Designing a minibinder against a bacterial RecD/TraA family helicase

The target is a bacterial helicase of the RecD/TraA family, possibly one domain of it.

Target sequence: MNIDDILFKLSKSKFRSSFHLKQKDLDYIEKKGLKTIESHAYDFIRTRLAPENPLNDGKQTPTHGHPVFVSEHATATCCRECLYKWHHIRKNHELSEKEIDYVVKVIMTWIKNEMTKP

Starting binder sequence: MSEEEKLAMEAADEIDEDPNLTKKQRTSVMYELAQAYENGDYELLKQIVKKYPLSKKLREKFEKLMDFFKRKYGLQ

The two are predicted to dock like this:
Amino acid sequence: MNIDDILFKLSKSKFRSSFHLKQKDLDYIEKKGLKTIESHAYDFIRTRLAPENPLNDGKQTPTHGHPVFVSEHATATCCRECLYKWHHIRKNHELSEKEIDYVVKVIMTWIKNEMTKP
Amino acid sequence: MSEEEKLAMEAADEIDEDPNLTKKQRTSVMYELAQAYENGDYELLKQIVKKYPLSKKLREKFEKLMDFFKRKYGLQ
Repeated sequence: MNIDDILFKLSKSKFRSSFHLKQKDLDYIEKKGLKTIESHAYDFIRTRLAPENPLNDGKQTPTHGHPVFVSEHATATCCRECLYKWHHIRKNHELSEKEIDYVVKVIMTWIKNEMTKP
Repeated sequence: MSEEEKLAMEAADEIDEDPNLTKKQRTSVMYELAQAYENGDYELLKQIVKKYPLSKKLREKFEKLMDFFKRKYGLQ
């Protein structure tokens, strides 16, 4: 399943489709640049999601305060249970670099799509 | 934009530019600031200021947000 297919499936969820970037998020992205935002995404995912047993696996990603956090909730990349349900990435292992790259690509694709909406 | 959002955004903007913080510390401070802001958690803001070697400029932005939380949430 490619990223466009999973994003389409997520758009059918009332909960997941309720997340959007606000003007403050767009202003922040413009100020920092997408490369910086992607770097932040890698840092957050490596420290907060990738460990085999990440701290507070279920509920600790904030719902706003950074565009990556908003994206994580919209794309179901916010916790290991969500990754399992929506992306079929099993629990009980540390995420590989390939899995981290996939997760960050999903996050950034959603952000880019939000930036092009009216 | 609310005063609270302005103060939180000003603090968030400054984190990347703080010369006193390592990359790992910046990542932690960004995450913890977002948690504190979302939950109205004055004690977490106070802990961030104690735990990380924030520059004077960033520390002042955190203290402004902390003062706002005291007023809004009636904290002692």

All structures and binding outcomes described here are computed predictions, not measurements.

Q: What happens when the starting binder takes K23→R in its second helix?

A: The calculation strongly favors it, and it becomes the working design. Lysine forms a salt bridge with target D43. Arginine keeps that bridge, lies against D43 and adds a hydrogen bond to target S39, probably because its broad guanidinium group can serve neighboring partners at once.

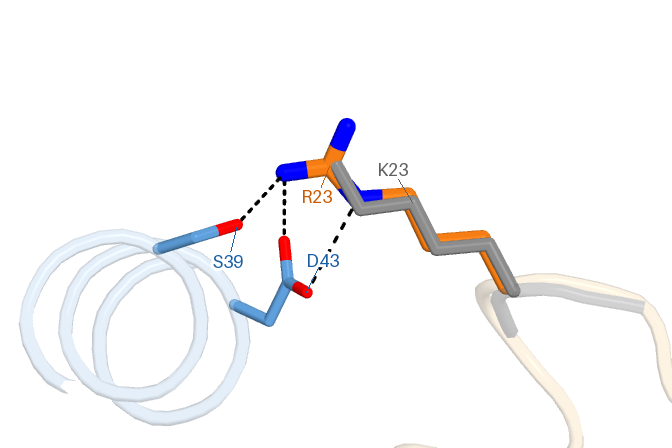
K23→R beside target S39 and D43, with the old side chain gray, the new one orange and target residues blue. Dashes in these pictures mark polar contacts in a single prediction; some don't hold up in repeat predictions, and the text doesn't count them.

Q: How does the working design respond to E5→S, Y31→F and A34→L?

A: The variant underperforms badly in silico and is dropped. It cannot be placed reliably on the target, so only the old contacts offer clues. Serine lacks the charge that pairs E5 with target K24, and phenylalanine lacks the hydroxyl that presumably bonds Y31 to the backbone of target Q60. Leucine may also crowd target P62 and F69, where A34 fits.

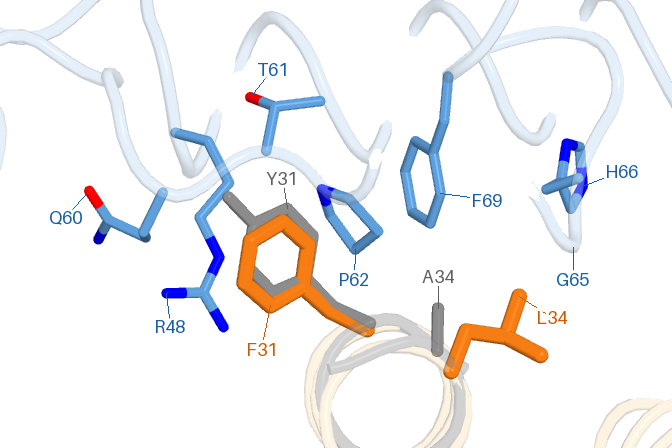
Y31→F and A34→L near target R48, Q60, P62 and F69.

Q: What about D13→G, R23→N and A34→P?

A: This step is disfavored by the calculation and is not kept. G13 gives up the salt bridge to target K31 and the backbone hydrogen bond to target K32, while N23 loses target S39 and D43. P34 still meets target P62 and F69, although proline tends to strain a helix. Any of these could contribute.

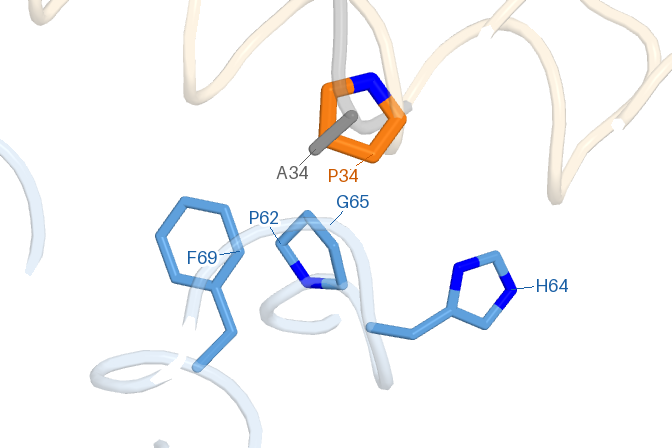
A34→P beside target P62, H64, G65 and F69.

Q: How do D13→H, Y31→D and E38→Q fare together?

A: They are heavily disfavored by the calculation and discarded, with no dependable bound structure. In the working design, Y31 rests among target F44, R48, P62 and F69, a largely nonpolar patch likely to suit aspartate poorly. The other substitutions remove the charge facing target K31 and alter the group that hydrogen-bonds to target T63 and H64.

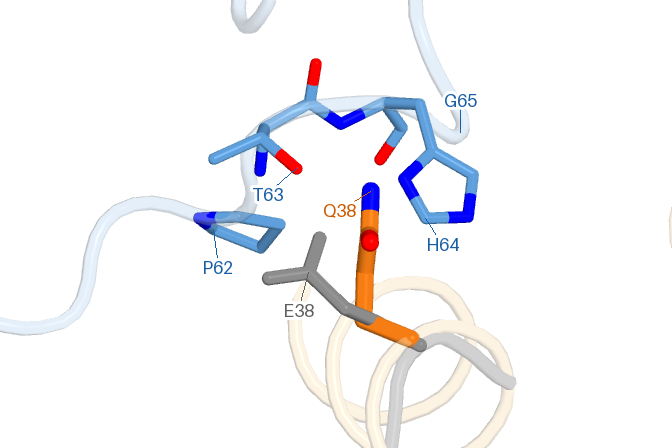
E38→Q overlaid on the earlier design's pose, near target P62, T63 and H64.

Q: Suppose the second helix takes M30→Y, Q35→K and E38→L. What follows?

A: The result falls far behind in silico, so the working design stands. Y30 retains target H40 and F44, reaches H66 and hydrogen-bonds to target Y28, while K35 stays peripheral. L38 still touches target P62 and H64 but loses the hydrogen bonds to target T63 and H64. That loss is a plausible cause, though this step does not isolate it.

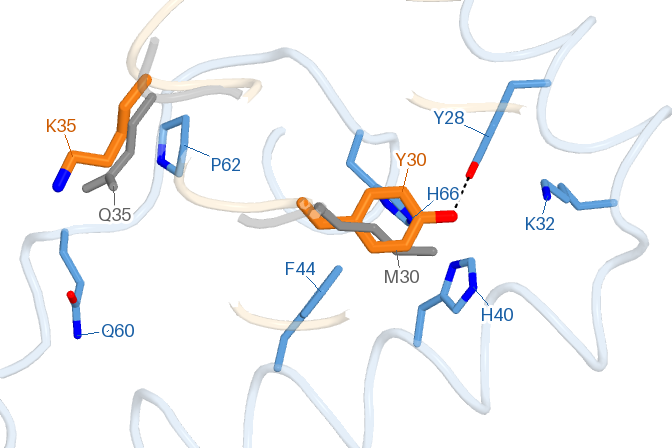
M30→Y and Q35→K with target Y28, H40, F44, P62 and H66.

Q: What is the effect of A12→P, Y31→L and Q35→S?

A: The calculation strongly disfavors the set, and it is dropped. L31 keeps target F44, R48 and F69 but loses P62 and the bond to the Q60 backbone. S35 only grazes the target. P12 meets target Y28 yet may distort the first helix, where binder E5 loses target K24.

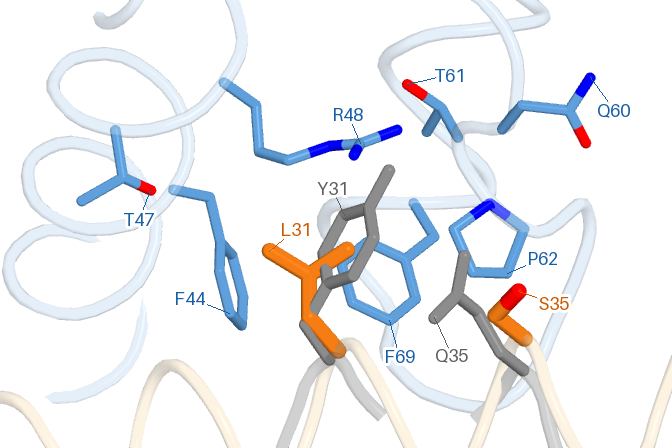
Y31→L and Q35→S near target F44, R48, Q60, P62 and F69.

Q: Where do R23→Q, T27→V and Y31→T lead?

A: The variant underperforms by a wide margin in silico and is set aside, its placement uncertain. Glutamine cannot form the salt bridge to target D43, valine removes a hydroxyl beside target D43 and F44, and threonine is probably too short to fill the space of binder Y31.

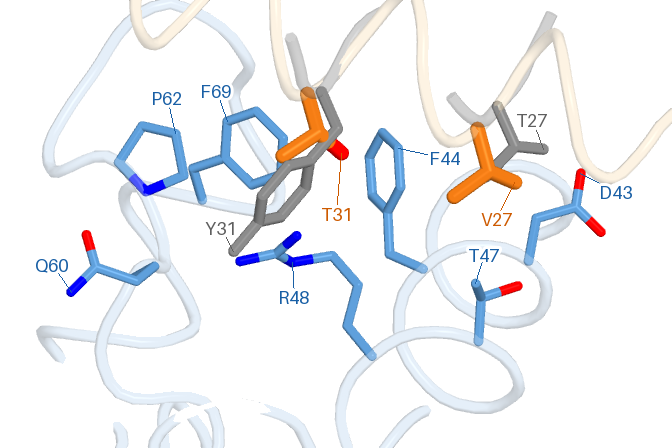
Y31→T and T27→V with target D43, F44, R48, P62 and F69.

Q: And R23→N, Y31→R and A34→D?

A: These are sharply disfavored by the calculation and not retained. No trustworthy complex emerges. Besides removing the charge opposite target D43, the step puts charged groups where Y31 and A34 lie against target P62 and F69. Shielding those charges from water would probably be costly.

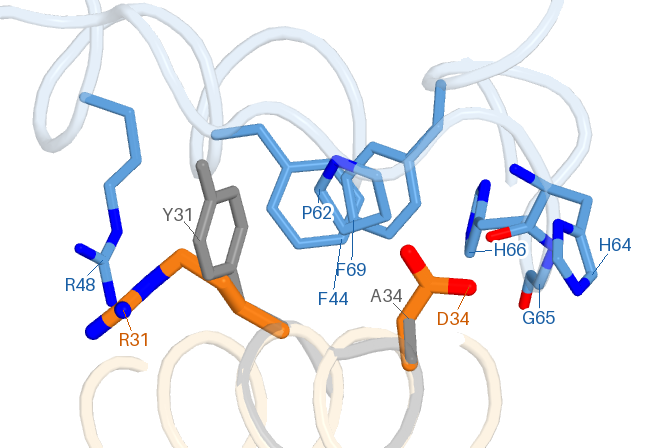
Y31→R and A34→D overlaid on the earlier design's pose, near target F44, R48, P62 and F69.

Q: What do D13→G, E17→L and M30→H do?

A: They greatly underperform in silico and are discarded, with no clear binding arrangement. E17 only skims target K32, so the other sites seem likelier causes. Glycine cannot pair with target K31, and histidine replaces a flexible, nonpolar contact against target H40 and F44 with a more polar ring.

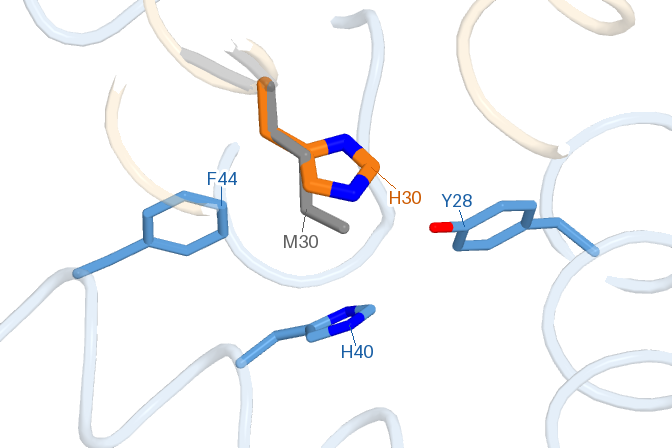
M30→H overlaid on the earlier design's pose, beside target Y28, H40 and F44.

Q: How does a step with E17→Q, A34→I and E38→Y turn out?

A: It is strongly disfavored by the calculation, leaving the working design unchanged. The binder's position is too uncertain to read new contacts. Branched isoleucine may not fit against target P62 and F69, and tyrosine is unlikely to reproduce glutamate's hydrogen bonds to target T63 and H64.

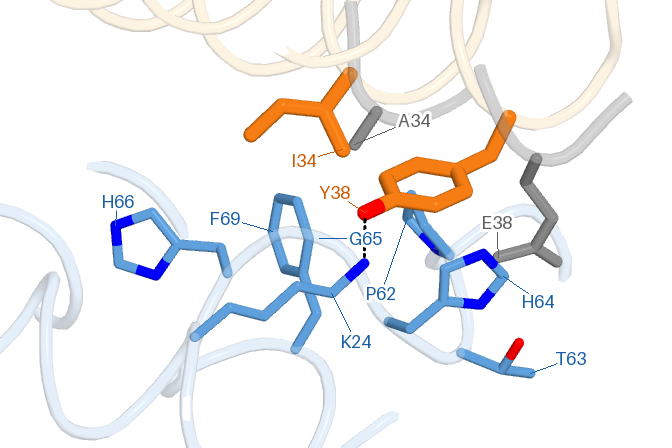
E38→Y and A34→I near target P62, T63, H64 and F69.

Q: What comes of M30→P, Q35→R and E38→S?

A: This variant underperforms severely in silico and is dropped, again without a reliable complex. Proline may disrupt the second helix where it crosses target H40 and F44, and serine is probably too short to reach target T63 and H64. Binder Q35 has little contact to lose.

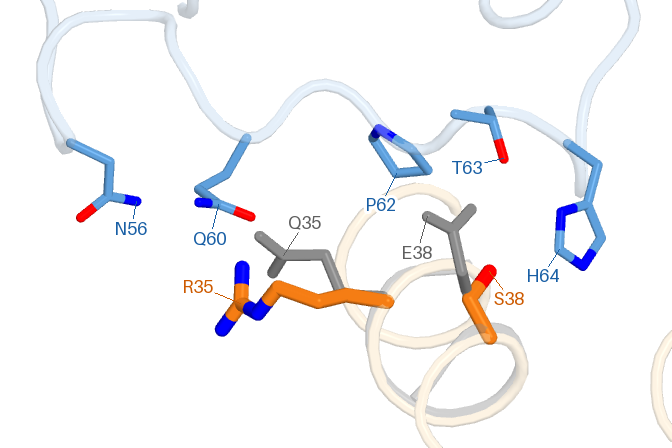
E38→S and Q35→R overlaid on the earlier design's pose, near target Q60, P62, T63 and H64.

Q: What happens with E5→D, A12→G and S28→F?

A: The calculation favors this step, and all three substitutions join R23 in the working design. S28 has no stable contact, whereas F28 lies against target T47. D5 keeps the salt bridge to target K24, G12 only brushes target Y28, and binder Y37 gains a hydrogen bond to target K24. The added aromatic surface may help, but its share is not isolated.

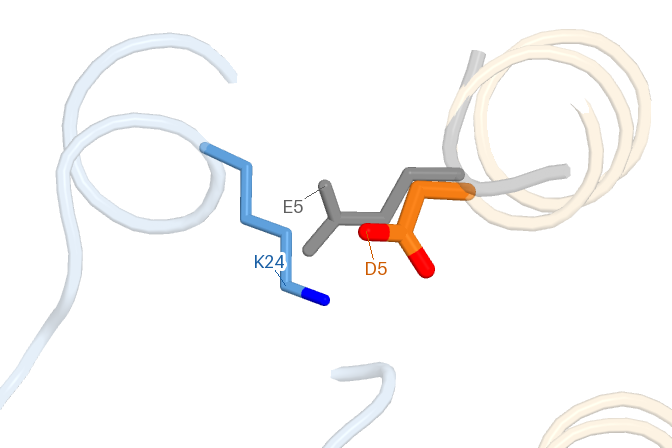
E5→D beside target K24.

Q: What does D16→M do alone, in the first helix?

A: It is heavily disfavored by the calculation and not adopted. Aspartate makes a salt bridge with target K32 and a hydrogen bond with target H40, which methionine trades for nonpolar contact with target H40 and F44. Binder R23 also loses target S39, and binder M30 loses target H40. In this sequence, the new packing apparently does not repay the losses.

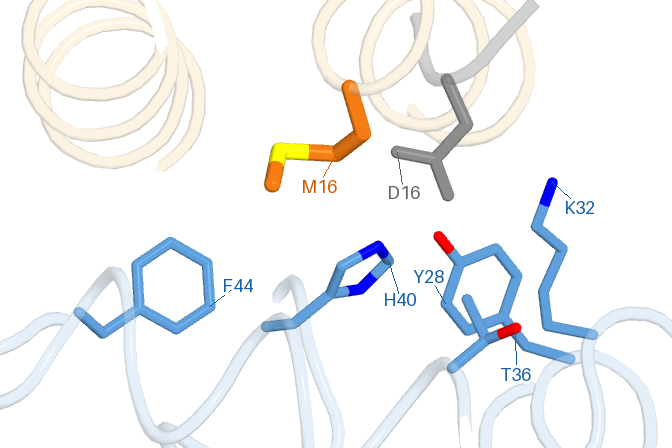
D16→M among target Y28, K32, H40 and F44.

Q: How do A8→I, G12→A and Q35→L compare with the working design?

A: They underperform in silico and are left out. I8 finds no lasting contact, A12 remains marginal, and L35 keeps target P62 but loses K59. The cost may be indirect: binder Y31 loses target F44 while gaining a hydrogen bond to R48, and binder E38 loses a hydrogen bond to target H64.

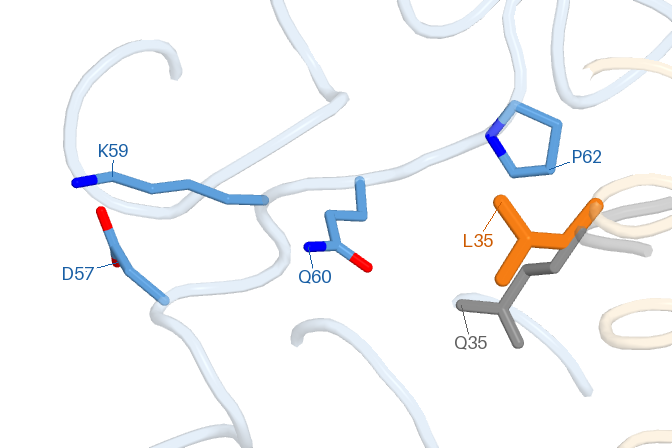
Q35→L beside target K59, Q60 and P62.

Q: What if the binder takes R23→I, T27→K and Q35→R?

A: The calculation disfavors this by a large margin, and it is dropped. No credible bound arrangement results. Isoleucine cannot make arginine's polar bonds to target S39 and D43, and a long, charged lysine may fit poorly where T27 sits against target D43 and F44.

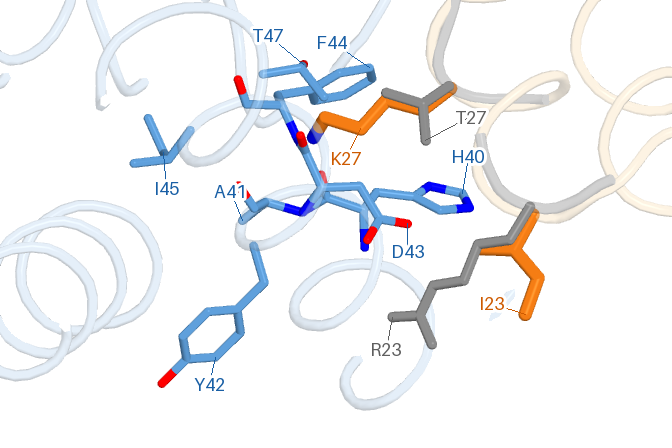
T27→K and R23→I overlaid on the earlier design's pose, near target H40, D43, F44 and T47.

Q: How does T27→V fare by itself?

A: It underperforms greatly in silico, so the working design stays. Valine swaps threonine's hydroxyl for a methyl group, keeps target D43 and F44, and adds target T47. These contacts do not explain the drop.

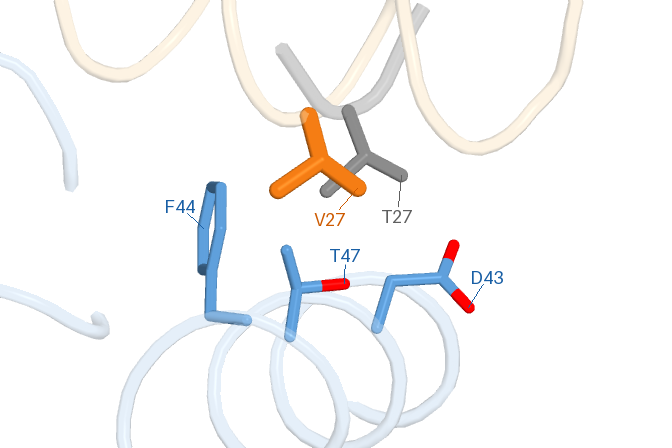
T27→V beside target D43, F44 and T47.

Q: What results from combining D16→M, T27→V and Q35→L?

A: The combination outperforms the working design in silico and replaces it. M16 lies against target H40 and F44, V27 reaches target T47 and R48 as well as D43 and F44, and L35 touches target P62. Binder M1 and M9 gain contact with target K24 and Y28, respectively, while some polar links disappear, including the salt bridges from binder positions 5 and 16.

D16→M and T27→V are each strongly disfavored alone, so their computed effects depend on context. Together they may form a more continuous nonpolar surface around target F44, although the role of L35 cannot be separated.

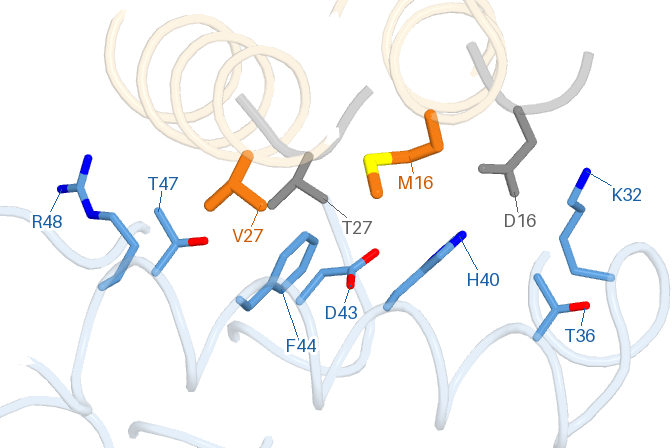
T27→V and D16→M with target H40, D43, F44, T47 and R48.

Q: What is the effect of K6→R, A8→I and K24→Q in the binder?

A: The variant performs about equally in silico and is not carried forward. R6 and I8 make no persistent contact, and binder Q24, like the lysine before it, only grazes target T47. Binder D5 and Y37 regain links to target K24 without evident benefit.

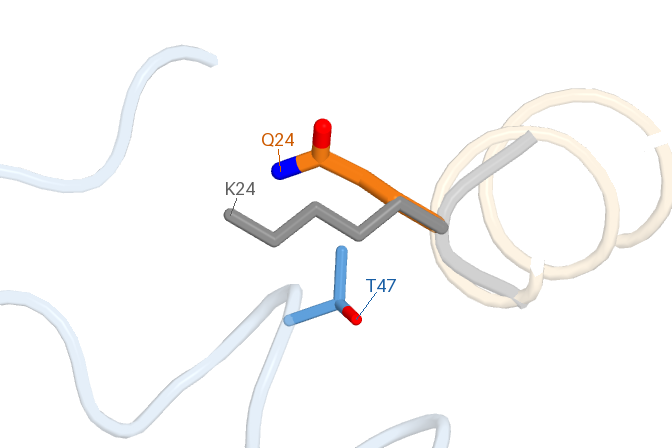
Binder K24→Q beside target T47.

The best design overall carries E5→D, A12→G, D16→M, K23→R, T27→V, S28→F and Q35→L. It far outperforms the starting binder in silico, and its interface is predicted with confidence.

Final sequence: MSEEDKLAMEAGDEIMEDPNLTRKQRVFVMYELALAYENGDYELLKQIVKKYPLSKKLREKFEKLMDFFKRKYGLQ

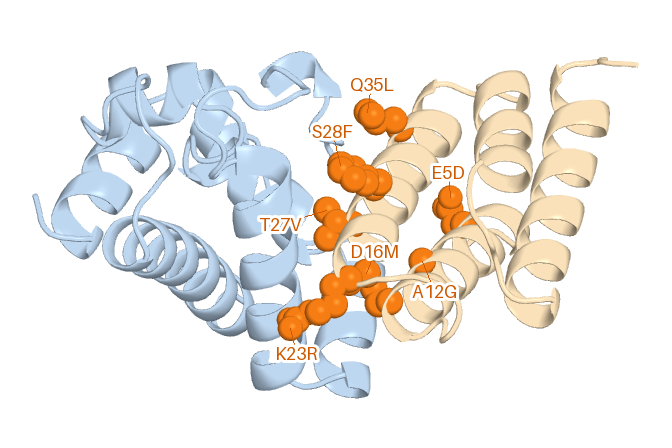
The whole final complex, with the target pale blue, the binder pale orange and side chains that differ from the start as orange spheres.

Against this target, the predictions favor a nonpolar center bordered by polar anchors. Binder M16, V27, M30 and Y31 surround target F44, and F28 extends the surface to target T47 and R48. Y31 also spans target R48, P62 and F69 and hydrogen-bonds to E72, with small A34 alongside it and L35 against target P62. Methionine at 16 and valine at 27 are favored only when introduced together, along with L35.

At the edges, the predictions favor arginine at 23 opposite target D43, the only gain traced to a single substitution. The best design also keeps acidic D13 and E17 facing the target's K31 and K32 patch, and a glutamate at 38 long enough to hydrogen-bond to the target loop at T63.

The calculations argue against replacing binder Y31, M30, D13 or E38, putting bulk or charge at 34, and placing proline in either contacting helix, although these warnings all come from combined substitutions. They also argue against making position 16 or 27 nonpolar on its own, so the surface facing target F44 is best evaluated as a unit.